Substitutions in a minibinder against a bacterial DUF4136 domain-containing protein

The target was a bacterial DUF4136 domain-containing protein.

Target sequence: MSFFAKTLKLTTFLSTIGLAACSSTNTFTTKLNSFQNWPSDATGKKYVFAQDSSKNLEYKTYADAIAKEMWKTGLVPATTRAQAQYIVDFKLNTELKEKLVQEYYDEPVIYPSFGFGFGDYGWGYSNSMFGGFNIGYAPRVATYPVQFNRYTLALEIKSKSGNPIYQATALADSNKASLMQVFPYLAASVFDNFPGDNGQVRHVEFDIDKSIEQQKPVKYDPNKK

Starting binder sequence: SEKIAFVVENDDGSPTYHILSRIKDADGKPRSRLIIIPLDPDDDAFFNYTDDDGDVITAYLAQ

A model of the two together, with the target as the first chain:
């Protein structure tokens, strides 16, 4: 929906670009990058988390979520730290960021065409420089900041001698989800297609309606509970 | 769903995520809404946008 003077060019290019777009509703997407030197004899070997989770309940919560996904590696939890052959370590980061988002509504209106700047107030890229009145379809336009968080989970598995055998970074940007809501997706992501190919950046998609707990505020529906 | 999302490359080469949806106004009448979210191809080429209805809509650059 562009201003008419630019519509011909933009429509042609938009239809080409738009057909290549990927979209999903009620999915959650993470970006994963991983590196591995996974030993062929790792299955059945024992692991321990780098930190003692008994001293930090928040760390324990995240460590437990990662542990639920560790079956994908073939490693098993050690009964004692001394029995572990591998150490699992992870770090979380949250960065507050901001984007300017534009929002358009379609509505039939009469809009004035006055002097400079009218091209920036309506749809498309009109450069009308002269006063007057136009009758047309002029959408409402709003530009506003959206604050969002970038959540990053960096995970490493290493031998007791310190040699890394797996390193993964999963991240997700979201404007409303909390770390607690996002973390199950990050934990699942760091082991996606394990052990994977080195250095390939890929998107991992999850259906929010499936078993990974989603924190959806539900509208009250008197026919459902 | 009543929502379609796609990525558009602007004239200056910058990518933007477009979400075209049908919403209801205060009177319950359907209206079209287009939301445009800038993407940074070097840093954040994807985004999980939660709209006012609570729907999460994902966007990333398709290759």

All structures and binding effects described here were computed, and only experiments could confirm them.

Candidate 1. With Asp43 to Trp, predicted binding was unchanged. In the starting design, this binder loop residue formed salt bridges with target Lys97 and Arg150. Tryptophan instead lay against target Arg150 and Leu171, and the binder shifted, pairing its Tyr60 backbone with target Cys22. The new contacts may have offset the lost charge pairing. The starting design remained the incumbent.

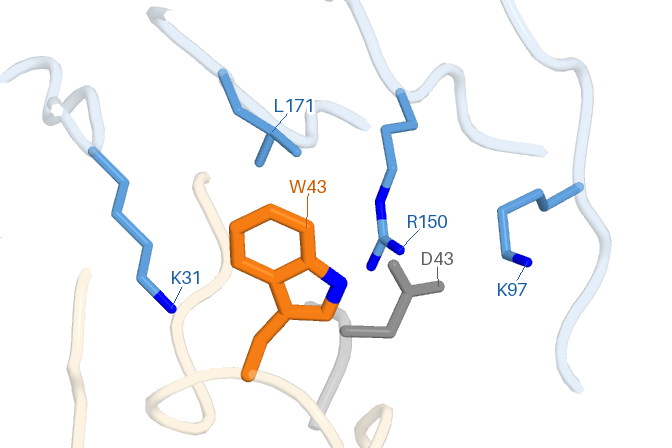
Asp43 to Trp, with the old side chain in gray, the new one in orange, and target Lys31, Lys97, Arg150 and Leu171 in blue. The close-ups each come from a single predicted structure, whose polar contacts are dashed; the description keeps to bonds found in a majority of the models.

Candidate 2. Tyr49 to Ala was predicted to impair binding. The tyrosine, in the binder's fourth strand, had rested against target Asn175. The variant could not be placed reliably on the target, so its contacts were unknown. Removing the ring may have cost interface packing or support for the strand itself. Tyr49 was retained.

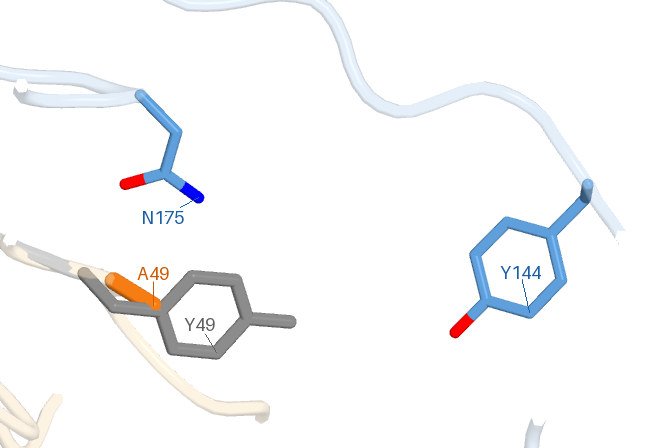
Tyr49 to Ala, shown with target Tyr144 and Asn175.

Candidate 3. Ser32 to Gln had essentially no effect on predicted binding. In the binder's third strand, serine had paired backbone to backbone with target Asp106 and made a further hydrogen bond to that residue. Glutamine kept only the pairing, which uses main-chain atoms and probably explained the tolerance. The incumbent stood.

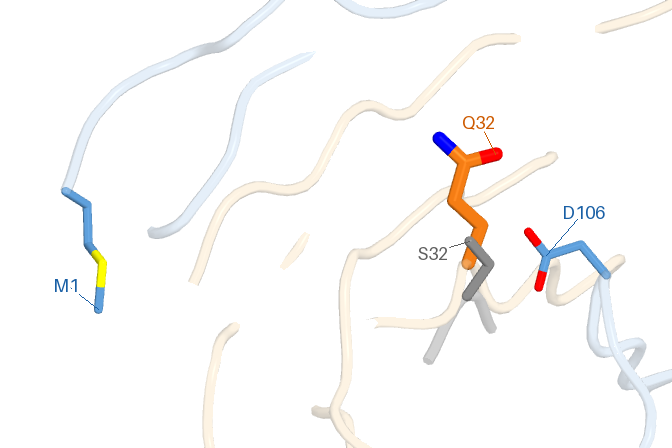
Ser32 to Gln, shown with target Met1 and Asp106.

Candidate 4. Arg33 to Ile together with Ile36 to Met gave a predicted loss. In the third strand, Arg33 had formed a salt bridge with target Glu103 and lain against Tyr105, while Ile36 had paired with the backbone of target Gln102 and contacted Tyr104. No dependable binding arrangement emerged for the variant. Isoleucine cannot form the salt bridge, and methionine favors strands less than isoleucine does, so either change could have been responsible. Both were discarded.

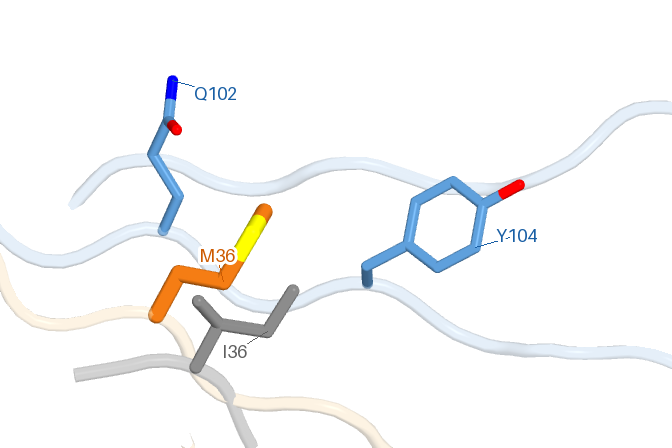
Ile36 to Met, shown with target Gln102 and Tyr104.

Candidate 5. Arg33 to Lys and Leu34 to Tyr left predicted binding about level. Lysine preserved the salt bridge with target Glu103 and the contact with Tyr105. Like leucine, tyrosine paired with the backbone of target Tyr104 and packed against that residue. The binder moved, but these third-strand interactions survived, consistent with a preference for positive charge at position 33. Neither substitution was carried forward.

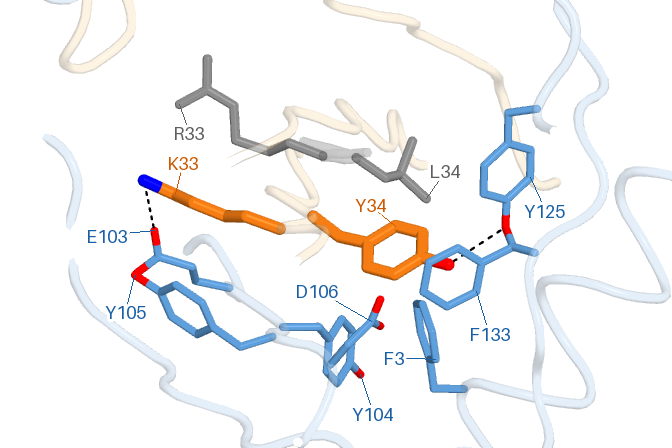
Leu34 to Tyr and Arg33 to Lys, shown with target residues including Glu103, Tyr104, Tyr105 and Asp106.

Candidate 6. For Ala5 to Phe with Asp44 to Met, predicted binding was reduced. Ala5, in the binder's first strand, had sat against target Ser23 and hydrogen-bonded to it through the backbone. Asp44, in a loop, had formed a salt bridge with target Lys99, although it lay near the like-charged Asp173. The variant's placement was uncertain. Crowding by the ring or loss of the salt bridge could have outweighed any relief of repulsion. The incumbent was kept.

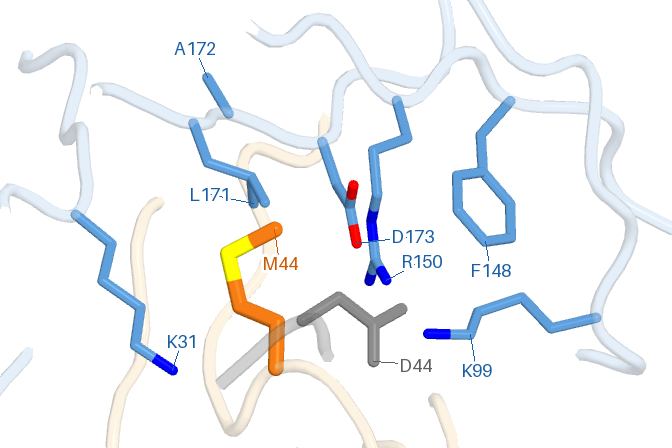
Asp44 to Met, shown with target residues including Lys31, Lys99, Arg150 and Asp173.

Candidate 7. A predicted loss followed Leu39 to Asp combined with Ile57 to Ser. Leu39, in a binder loop, had only grazed target Lys99, and Ile57, in the fifth strand, had scarcely reached target Ser24. These marginal contacts did not explain the result, and the variant had no reliable bound structure. Replacing hydrophobic residues with polar ones may have disturbed the binder's own fold. Neither was adopted.

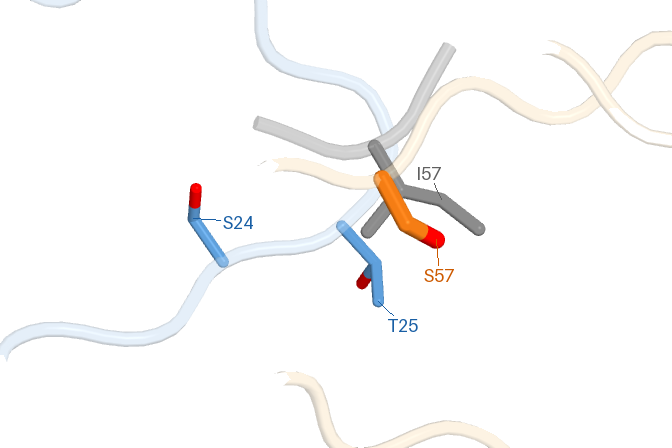
Ile57 to Ser, shown with target Ser24 and Thr25.

Candidate 8. Phe46 to Val with Val56 to His left predicted binding unchanged. In the loop before the fourth strand, Phe46 had covered target Thr29, Thr30, Lys31, Leu171, Ala172 and His203. Valine reached only Thr29, Lys31 and His203 among these, but gained backbone pairing with target Asp173. In the fifth strand, His56 kept the backbone pairing with target Asn26 and the contact with Ile208, and added packing against Asn26. The large ring at position 46 thus appeared dispensable in this combination. The starting design remained the incumbent.

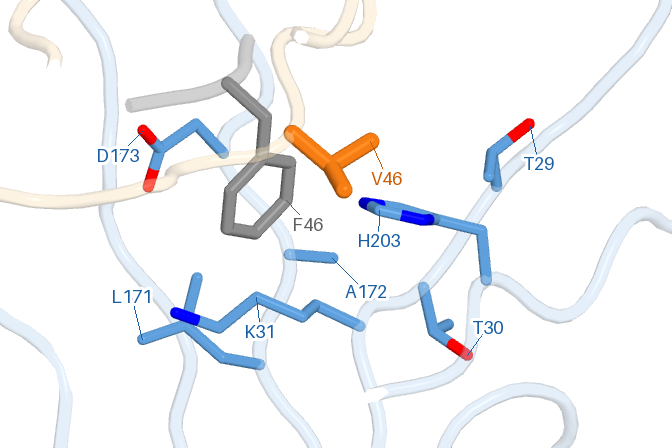
Phe46 to Val, shown with target Thr29, Thr30, Lys31, Leu171, Ala172, Asp173 and His203.

Candidate 9. Phe46 to Asn with Thr58 to Ser was predicted to improve binding. Asn46 gave up the contacts with target Leu171 and Ala172, but hydrogen-bonded to Thr29 and His203 and paired with the Asp173 backbone. Valine had also made that pairing without a predicted gain, suggesting that the amide's own bonds suited this largely polar patch. In the fifth strand, Ser58 still touched target Thr29 and bonded to the Thr27 backbone, but lacked threonine's hydrogen bond to Thr29 and pairing with Ser24. The binder also shifted, bringing its Ile4 and Leu20 against target Phe118. Neither substitution was tested alone, and both entered the new incumbent.

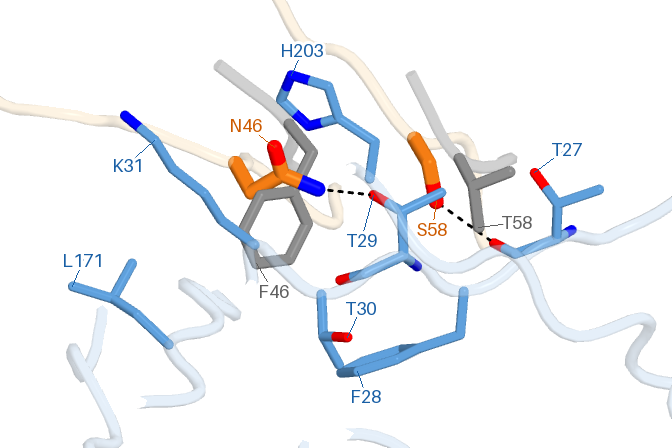
Phe46 to Asn and Thr58 to Ser, shown with target residues including Thr27, Thr29, Lys31 and His203.

Candidate 10. Arg22 to Trp and Ser32 to Leu produced no appreciable change in predicted binding. Arg22, in the second strand, had lain against target Phe118, whereas tryptophan found no consistent partner. Binder Ile4 and Leu20 also left Phe118, which suggested that this patch contributed little. Leu32 restored backbone pairing with target Asp106, which the incumbent's serine only brushed. The incumbent was retained.

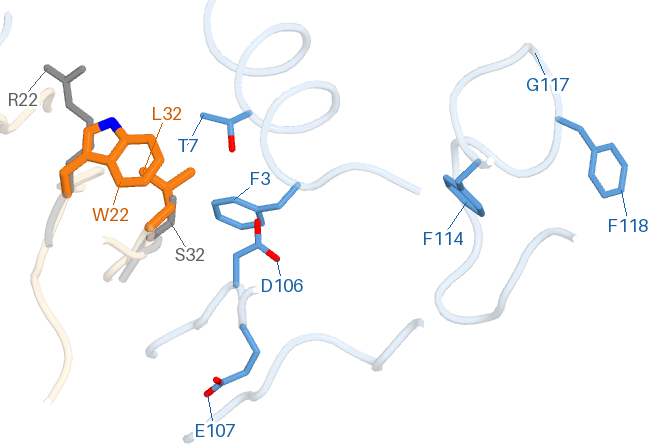
Ser32 to Leu and Arg22 to Trp, shown with target residues including Asp106, Glu107 and Phe118.

Candidate 11. Gly54 to Ala with Tyr60 to Ile caused a large predicted loss. Both lay in the binder's fifth strand. Gly54 had no stable contact with the target, but Tyr60 had packed against target Thr29, His203 and Glu205 and hydrogen-bonded to Glu205. The variant could not be positioned with confidence. Isoleucine lacks both the ring and the hydroxyl, making it a plausible cause, although alanine might also have strained a backbone shape that required glycine. Both were rejected.

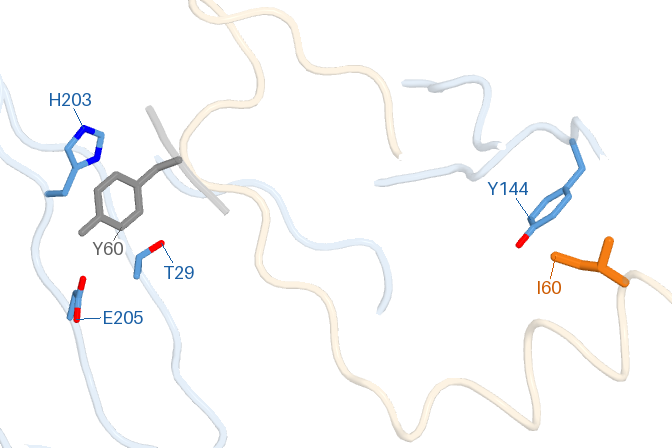
Tyr60 to Ile, with the variant overlaid on the incumbent's pose, shown with target Thr29, Tyr144, His203 and Glu205.

Candidate 12. With Leu34 to His and Thr50 to Ser, predicted binding stayed about the same. His34 kept the backbone pairing and packing with target Tyr104 but lost leucine's contact with Ile110. In the fourth strand, Ser50 reproduced threonine's backbone bond to target Asn175 and contact with Lys176. As the binder shifted, its Asp52 gained a salt bridge with Lys176 and its contacts with target Phe118 lapsed. Preserved backbone bonds probably accounted for the tolerance. Neither substitution was kept.

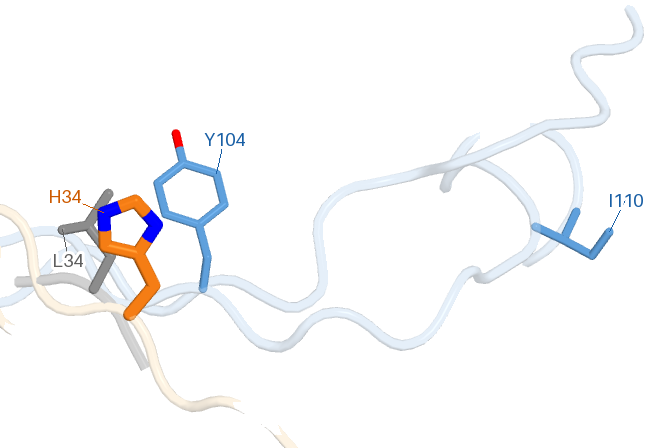
Leu34 to His, shown with target Tyr104 and Ile110.

Candidate 13. Ser32 to Asn alone left predicted binding unchanged. Where serine had made only glancing contact, asparagine paired with the backbone of target Asp106. Meanwhile, the binder lost contact with target Phe118 and Ser174. As with leucine, restoring this pairing brought no net predicted benefit, and the incumbent stood.

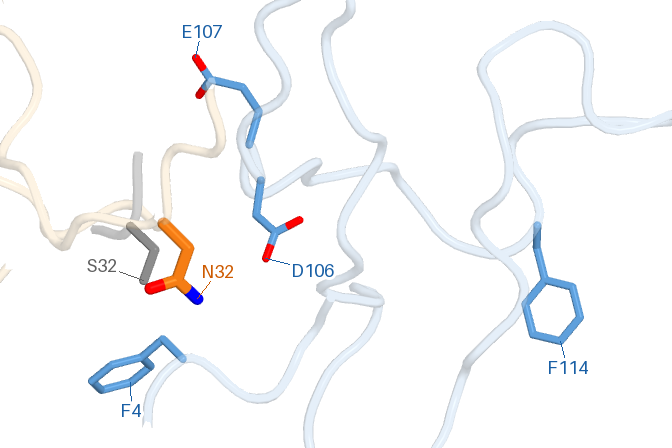
Ser32 to Asn, shown with target Phe4, Asp106, Glu107 and Phe114.

Candidate 14. Ser32 to Asn combined with Phe47 to Thr gave a predicted gain. Asn32 again paired with target Asp106 and now also touched Pro108. In the fourth strand, Phe47 had contacted target Lys99, Phe148 and Asp173, of which threonine retained only Phe148. Binder Ile37 and Tyr49 moved against Phe148, and Ala45 reached target Arg150. The smaller, strand-favoring threonine may have let its neighbors settle closer. Because Asn32 alone had been neutral, the result pointed to Thr47, either by itself or in concert with Asn32. Both were carried into the new incumbent.

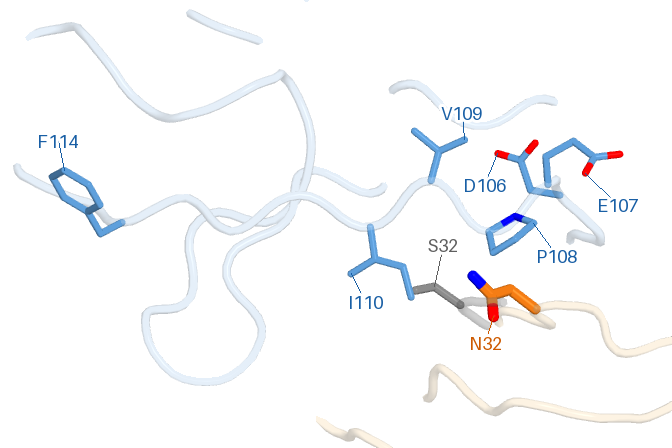
Ser32 to Asn, shown with target residues including Asp106, Glu107 and Pro108.

Candidate 15. With Tyr17 to Leu, predicted binding was improved. This second-strand residue only skimmed target Ser23 before and after, so its own contacts did not explain the result. In the shifted complex, binder Thr47 hydrogen-bonded to target Lys99 and binder Asp55 formed a salt bridge with target Lys210, while binder Ile37 left target Phe148. The effect was probably indirect, perhaps through altered packing within the binder. This candidate became the incumbent.

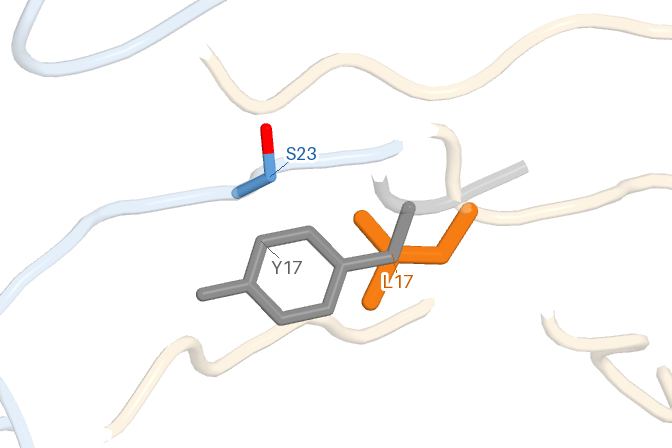
Tyr17 to Leu, shown with target Ser23.

Candidate 15 was the best design overall, with a confidently modelled interface and a large predicted gain over the start. It carried Tyr17 to Leu, Ser32 to Asn, Phe46 to Asn, Phe47 to Thr and Thr58 to Ser.

Final binder sequence: SEKIAFVVENDDGSPTLHILSRIKDADGKPRNRLIIIPLDPDDDANTNYTDDDGDVISAYLAQ

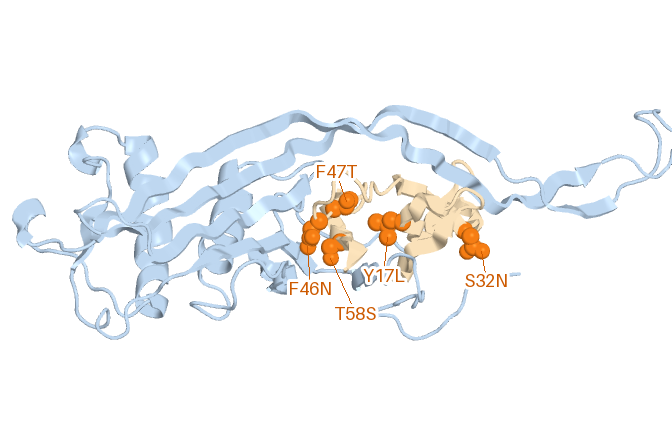
The whole final complex, with the target in pale blue, the binder in pale orange and side chains that differ from the start as orange spheres.

The predictions favored a binder that paired its strands with the target's backbone. Binder positions 32, 34 and 36 ran along target Asp106, Tyr104 and Gln102, positions 46 and 48 met target Asp173, and positions 56, 58, 60 and 62 followed target Asn26, Ser24, Cys22 and Ala20. Positions 32, 34 and 56 tolerated varied side chains.

Among side chains, the predictions favored a compact amide at 46 for target Thr29 and His203, accompanied by serine at 58, and threonine at 47 beside target Phe148 and Lys99. They also supported tyrosines at 49 and 60, a positive charge at 33 near target Glu103, and leucine over tyrosine at 17. Aspartates at 43, 44 and 55 complemented basic target residues, although 43 also accepted tryptophan. Truncating Tyr49 was the only single substitution with a predicted loss. The other changes to avoid were implicated only in pairs: removing the charge at 33 or 44, enlarging Ala5 or Gly54, placing methionine at 36, making 39 or 57 polar, and replacing the ring at 60.